The target was a bacterial polymerase nucleotidyl transferase domain-containing protein.

Target sequence: MKAIRRATQKEIKDLSEQIAREFHPTKIILFGSYAHGKPSWDSDVDLLIVMPFKGRPNRQAVEIRSRIDTPVALDLLVRTPQQVSQRLAMGDTFMCDILERGEVVYEAHN

Starting nanobody: QVQLQESGGGLVQAGGSLRLSCAASGNTSGINLMGWYRQAPGKEREFVAAILGDGTAFYADSVKGRFTISRDNAKNTVYLQMNSLKPEDTAVYYCASGAYGYWGQGTQVTVSS

The predicted pose of the binder on its target:
């Protein structure tokens, strides 16, 4: 049985580095309560993963989850850079808030 | 609380260039996302480009490769370098900030053929 508990900053950083090694994202952004709120013991770690991919975002998120092993309760939002731009063009306040208030935890170098 | 002031608009021939500036003043702490929108007569306002405090930029497909957004965080100023301008780029260009809760008054860009 997996225990539910608050993720540590080290666990979030280690998770982000694992995702980066395997999937080579452009950027990973922590949002939600771990970024700007007070997470409870049952809060998910919310990550936006900006990366190139083909197909549906939900399938990409499942692929990423299937390749990571973590006790952390994790919620993944996976988007291409173009999909982020499309949400901004639509005036999507959820995407705007993620970008405005989120914490960058991984960024690819040029 | 936050005021945005655009500048740099004007009349230019097709194929030419303009550089727009957007200076933010007031209580600018906590502002991370800044961007540009435009509105031509009779059309809906459309997204042009946005930039984060760390320099990450996003572009509409219609301007990608021709426009470059940049920022100077020390001056709280965002720039839009517009190259290879086309008549269809003619619009009032608006700066937006604060998850788009703050908007400037707009600057006219007119591209003649």
């Amino acid at each position: 049985m997996k225990a539910i508990r608050r993720a540590t900053q080290k666990e979030i950083k280690d998770l982000s580095e694992q995702i980066a090694r395997e999937f080579h994202p452009t950027k990973i952004i922590l949002f939600g309560s771990y970024a700007h709120g007070k997470p409870s013991w049952d809060s998910d770690v919310d990550l936006l993963i900006v990366m190139p991919f083909k197909g549906r975002p939900n399938r990409q998120a499942v692929e990423i989850r299937s390749r990571i092993d973590t006790p952390v309760a994790l919620d993944l939002l996976v988007r291409t850079p173009q999909q982020v731009s499309q949400r901004l063009a639509m005036g999507d306040t959820f995407m705007c808030d993620i970008l405005e208030r989120g914490e960058v935890v991984y960024e690819a170098h040029n | 609380q936050v005021q945005l002031q655009e500048s740099g608009g004007g009349l230019v021939q097709a194929g030419g260039s303009l550089r727009l500036s957007c200076a933010a003043s007031g209580n600018t702490s906590g502002i991370n996302l800044m961007g540009w929108y435009r509105q031509a007569p009779g059309k809906e306002r459309e997204f042009v480009a946005a930039i984060l405090g760390d320099g990450t930029a996003f572009y509409a497909d219609s301007v990608k490769g021709r426009f470059t957004i940049s920022r100077d965080n020390a001056k709280n100023t965002v720039y839009l370098q517009m190259n290879s301008l086309k008549p269809e780029d003619t619009a009032v260009y608006y700066c937006a900030s604060g998850a788009y809760g703050y908007w400037g008054q707009g600057t006219q860009v007119t591209v003649s053929s």

Every structure and binding outcome here came from a computed prediction, not a measurement.

## Design 1

Following two nanobody mutations, G to T at position 30 and A to T at position 50, the complex was predicted to be about equally stable. Before and after, position 30 in CDR1 only grazed the target's E100, and position 50 in CDR2 its L88. The starting nanobody remained the template, the best design so far and the base for the next.

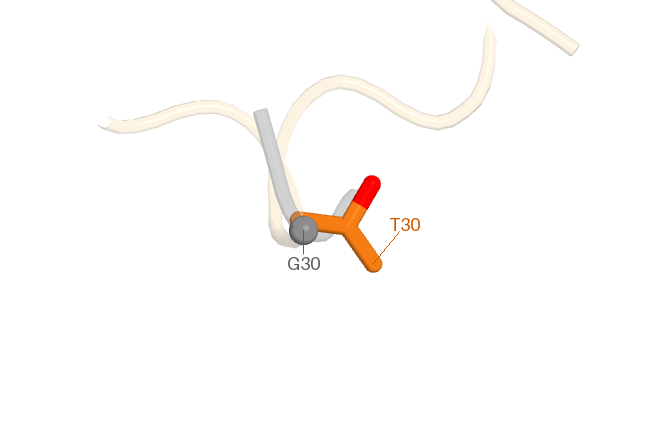
G to T at position 30, with no target residue near enough to draw; close-ups show old side chains gray, new ones orange and target residues blue. Dashes in these pictures mark polar contacts in a single prediction; only those that persist from model to model count as bonds in the text.

## Design 2

I to Y at position 31 and L to H at position 33, versus the template: a large predicted advantage to the template. I31 had only brushed the target's E100, but L33 had packed against its C96, L99 and E100. The variant could not be placed reliably; polar histidine may suit that partly greasy patch poorly.

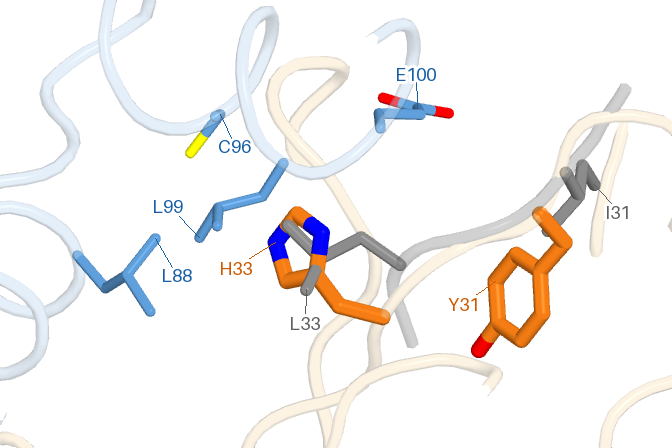
Y replacing I31 and H replacing L33, with target L88, C96, L99 and E100.

## Design 3

For L to F at position 52 and G to D at position 98, the predicted binding verdict was strongly unfavorable. L52 had rested on the target's L99, and G98 in CDR3 had skimmed its E100. No dependable pose emerged, so crowding by the ring and repulsion between acids remained guesses.

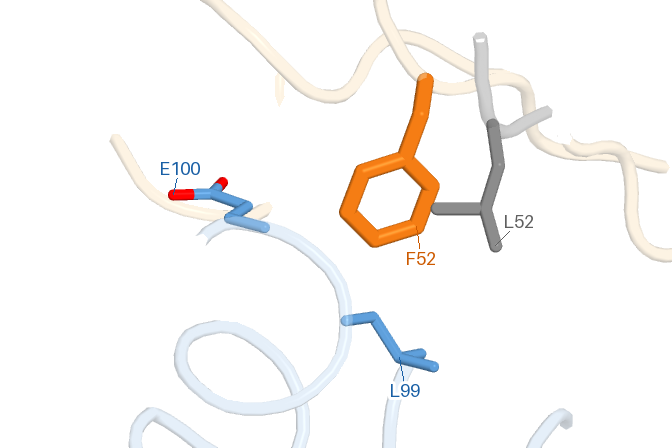
F replacing L52, with target L99 and E100.

## Design 4

I to N at position 31 and D to F at position 54, placed in the template, shifted predicted binding sharply for the worse. D54 had formed a salt bridge with the target's K27, despite lying near its acidic E107. The new geometry was uncertain, but phenylalanine cannot supply that charge pairing.

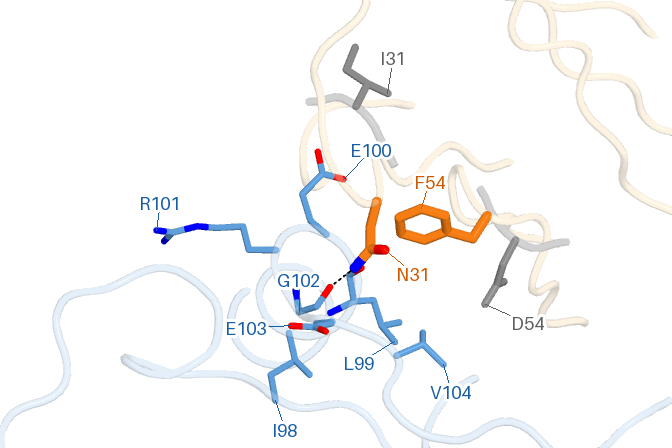
N replacing I31 and F replacing D54, with target residues I98 through V104.

## Design 5

With G to N at position 30 and A to S at position 99, predicted affinity roughly held. Position 30 stayed at the fringe of the target's E100. S99 made only glancing contact with that glutamate where A99 had packed against it, suggesting this packing mattered little. Neither mutation was kept.

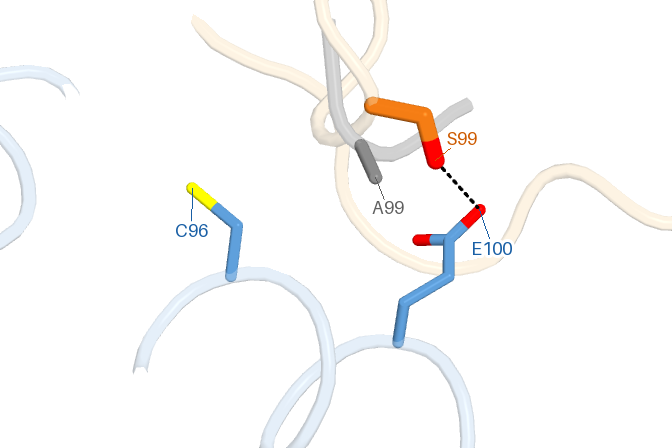
S replacing A99, with target C96 and E100.

## Design 6

Relative to the template, I to Q at position 31 and L to I at position 33 were predicted to disfavor complex formation. No trustworthy pose showed what became of L33's contacts with target C96, L99 and E100. Isoleucine is also hydrophobic but branches nearer the backbone, so shape may matter here.

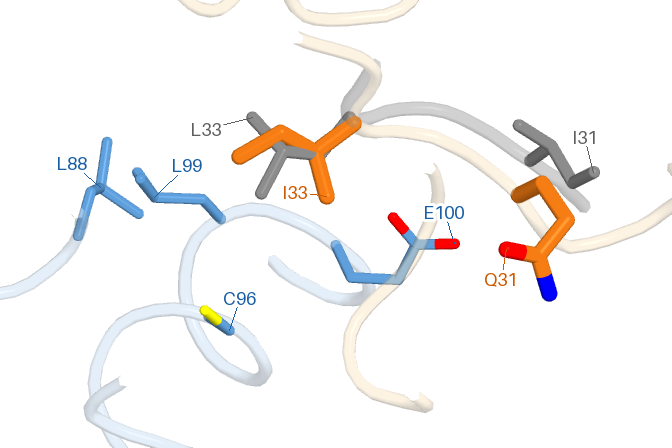
Q replacing I31 and I replacing L33, with target L88, C96, L99 and E100.

## Design 7

Following L to K at position 33 and F to T at position 58, the modelled complex was far less stable. F58 had covered the target's hydrophobic V84, L88 and L99. The variant's placement was unresolved, but losing that ring while putting a charge at position 33 plausibly undermined nonpolar packing.

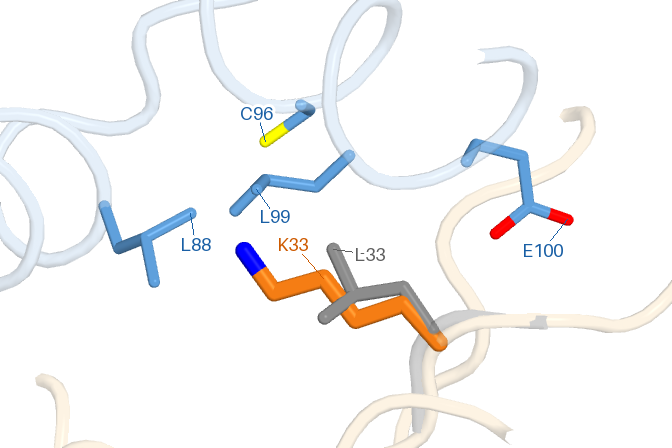
K replacing L33, laid onto the template's pose, with target L88, C96, L99 and E100.

## Design 8

I to S at position 31 and A to K at position 99, versus the template: roughly a tie in predicted binding. S31 grazed the target's E100 as I31 had. K99 packed against that glutamate like A99, gaining no salt bridge despite its positive charge. The template stayed.

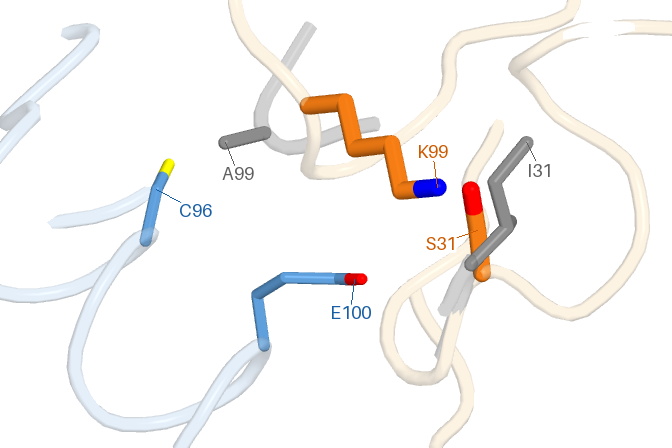
S replacing I31 and K replacing A99, with target C96 and E100.

## Design 9

For L to I at position 33 and D to R at position 54, the computed verdict was heavily unfavorable. Besides reshaping the side chain that met target C96 and L99, this put a positive charge where D54 had paired with target K27. Repulsion was plausible, though no reliable structure supported it.

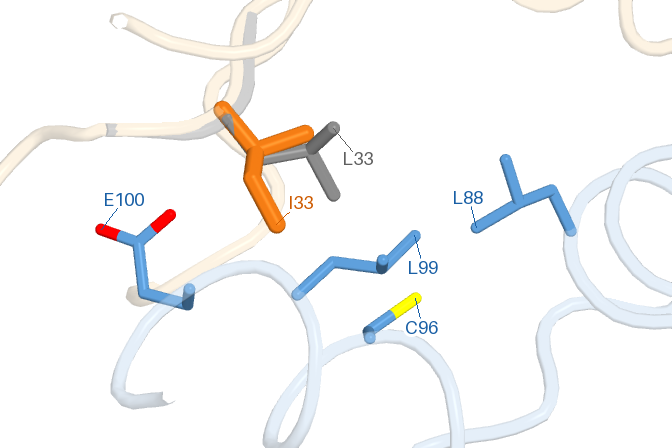
I replacing L33, laid onto the template's pose, with target L88, C96, L99 and E100.

## Design 10

I to M at position 31 and F to Y at position 58, placed in the template, shifted predicted binding favorably. M31 remained marginal to the target's E100. Y58 kept the ring's packing on target V84 and L88 but traded L99 for S85. Tyrosine may suit this boundary between greasy and polar surface, though neither mutation was tested alone. This design became the template.

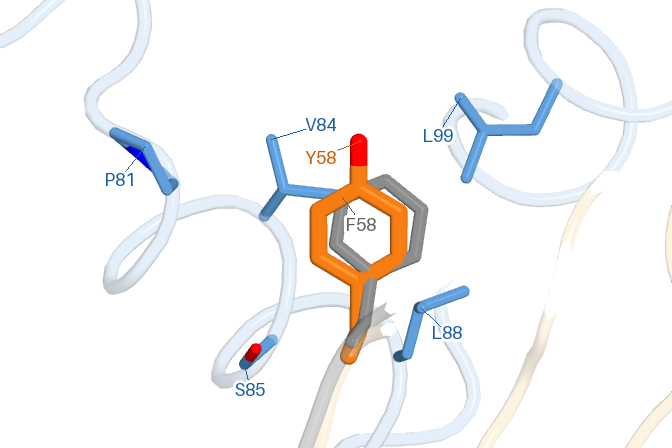
Y replacing F58, with target P81, V84, S85, L88 and L99.

## Design 11

As a result of A to L at position 50 and Y to F at position 100, predicted affinity fell steeply. A50 had lightly touched the target's L88, and the binder's Y100 had leaned on target C96. Without a credible new pose, the effects of added bulk and a missing hydroxyl could not be separated.

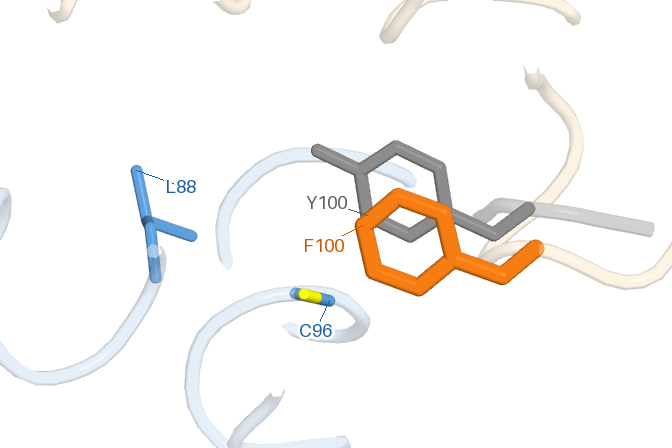
F replacing Y100, with target L88 and C96.

## Design 12

Relative to the template, D to N at position 54 and Y to F at position 58 were predicted to strongly disfavor complex formation. The new contacts were uncertain. Since the starting nanobody had accommodated F58, the likelier cause was neutral asparagine, similar in size to aspartate but unable to form the salt bridge with target K27.

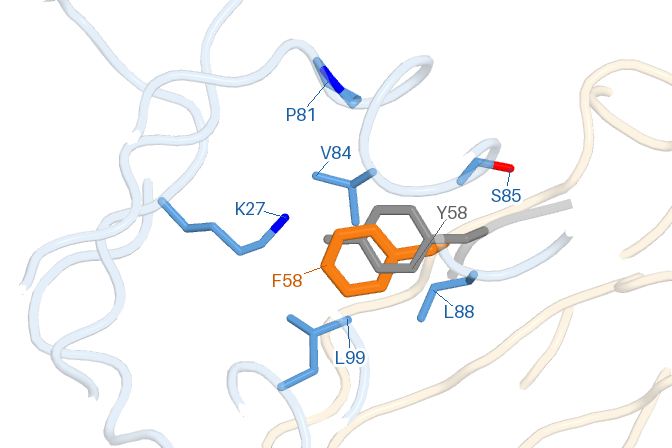
F replacing Y58, with target K27, P81, V84, S85, L88 and L99.

## Design 13

Following Y to T at both positions 58 and 59, the computed complex was much less stable. Y58 had lain across the target's V84, S85 and L88, while Y59 only skimmed S85. The variant had no clear pose, but threonine was probably too short to replace the ring at 58.

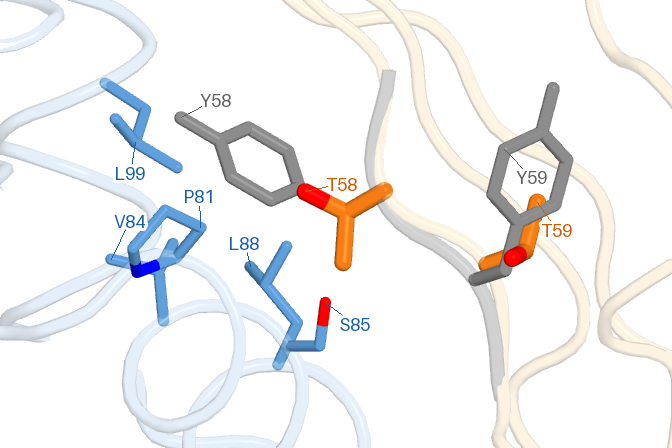
T replacing Y58 and Y59, laid onto the template's pose, with target V84, S85 and L88.

## Design 14

M to I at position 31 and G to L at position 98, versus the template: predicted advantage to the variant. The restored I31 stayed peripheral. Where G98 had hardly reached the target's E100, L98 packed against its C96, a suitable partner for a nonpolar side chain.

Nearby, the binder's A99 gained packing on target C96, its Y100 moved from C96 to E100, and its N32 added a hydrogen bond to the backbone of E100. The leucine probably drove this rearrangement. Both mutations went into the new template.

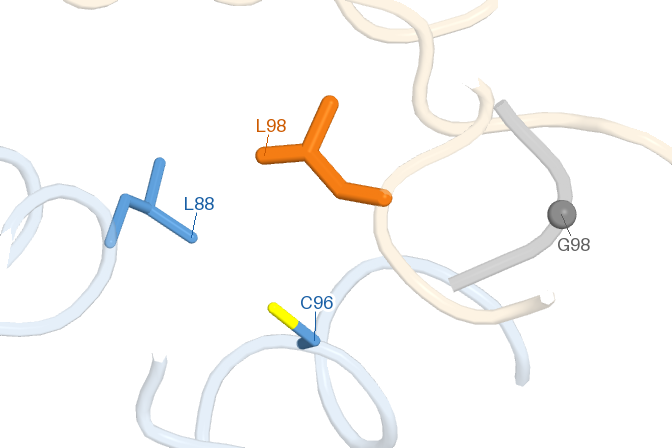
L replacing G98, with the old binder laid onto the new pose beside target L88 and C96.

## Design 15

For L to F at position 33 and Y to H at position 58, the predicted verdict was very unfavorable. L33 had fitted against target C96 and L99, and Y58 against V84, S85 and L88. The variant could not be positioned with confidence; phenylalanine may have been too bulky, or histidine too small and polar.

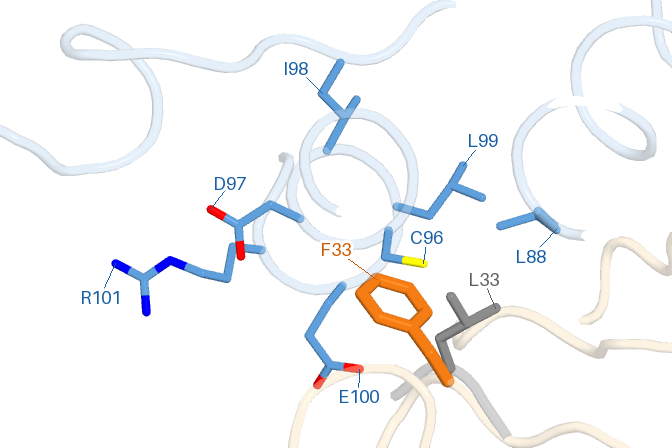
F replacing L33, laid onto the template's pose, with target L88 and C96 through R101.

## Design 16

Y to W at position 58 and Y to K at position 100, placed in the template, shifted modelled binding unfavorably. W58 kept target V84 and L88, lost S85 and reached P81 and L99, while the binder's Y37 gained a hydrogen bond to the backbone of L88. However, K100 only brushed target E100, where Y100 had packed. The losses may have outweighed the gains.

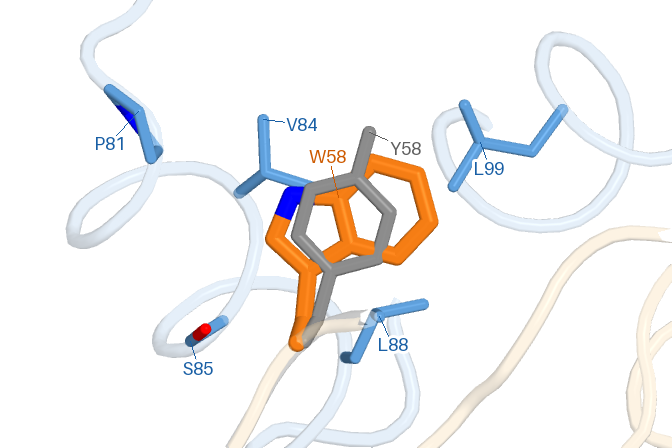
W replacing Y58, with target P81, V84, S85, L88 and L99.

## Design 17

As a result of L to M at position 33 and Y to F at position 100, expected affinity dropped sharply. Both swaps were conservative, yet no convincing pose remained. Leucine's fit against target C96 and L99 may be hard to mimic, or tyrosine may suit target E100 better than a ring without a hydroxyl.

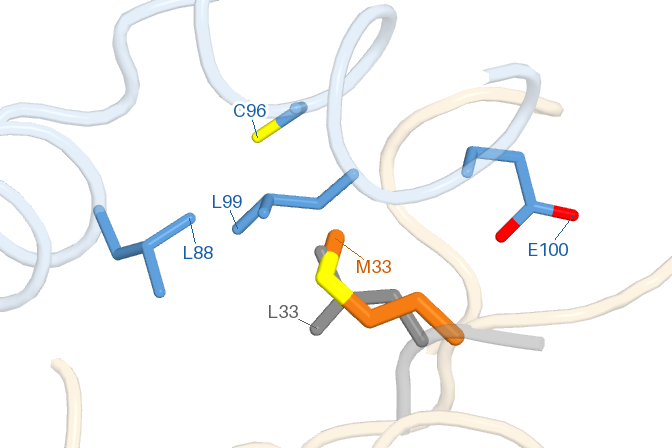
M replacing L33, with target L88, C96, L99 and E100.

## Design 18

Relative to the template, L to F at both positions 33 and 52 was predicted to greatly disfavor complex formation. F33 packed against target L88, L99 and E100, but lost C96 and its own backbone hydrogen bond to E100. F52 extended beyond target L99 to K27, I29 and V104.

The binder's D54 gained packing on target E107, and its S97 and L98 gained hydrogen bonds to E100, but its N32 lost those to L99 and E100. The larger rings seemingly displaced CDR1 at a cost the new contacts could not repay.

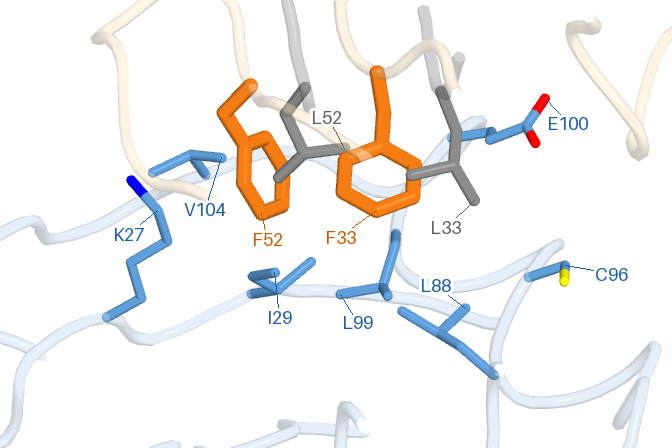
F replacing L33 and L52, with target K27, I29, L88, C96, L99, E100 and V104.

## Design 19

Following D to K at position 54 and Y to E at position 58, the predicted complex was far less stable. Its arrangement was uncertain, but lysine would likely repel D54's former partner, target K27, and glutamate would bring a charge to where Y58 had covered the target's nonpolar V84 and L88.

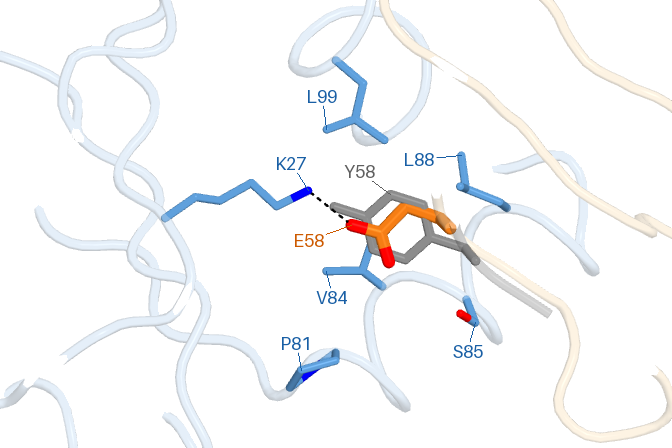
E replacing Y58, with target K27, P81, V84, S85, L88 and L99.

## What this target wants

Design 14 was the best overall: QVQLQESGGGLVQAGGSLRLSCAASGNTSGINLMGWYRQAPGKEREFVAAILGDGTAYYADSVKGRFTISRDNAKNTVYLQMNSLKPEDTAVYYCASLAYGYWGQGTQVTVSS

It differed from the start by F to Y at position 58 and G to L at position 98. Its predicted binding was far better than the start's, with moderate confidence in the modelled interface.

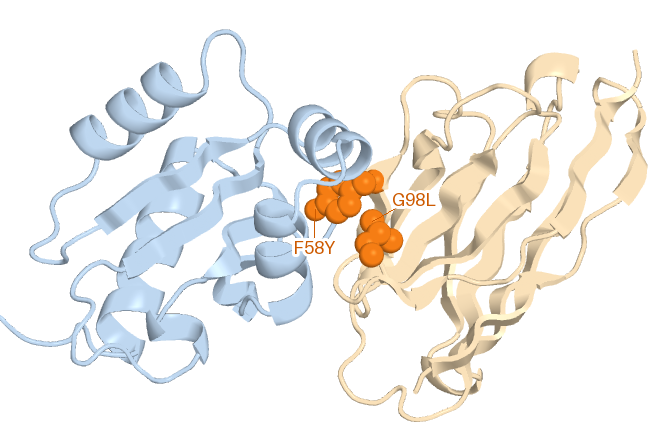
The final complex, with the target pale blue, the binder pale orange and side chains that differ from the start as orange spheres.

The predictions favor well-fitted packing on the target's helices: binder Y58 against V84, S85 and L88, L33 against C96 and L99, L52 against L99, and L98 against C96. They also favor an acidic D54 facing target K27, a tyrosine at position 100 beside target E100, and intact hydrogen bonds from N32 to target L99 and E100. The binder's F47, T56 and D61 made contacts too but, like N32, were never varied.

Binder positions 30, 31 and 99 tolerated some variety. The predictions argue against replacing L33 or Y100, removing the negative charge at 54, enlarging L52, or putting a small or charged residue at 58. Because mutations always came in pairs, each of these preferences remains an inference.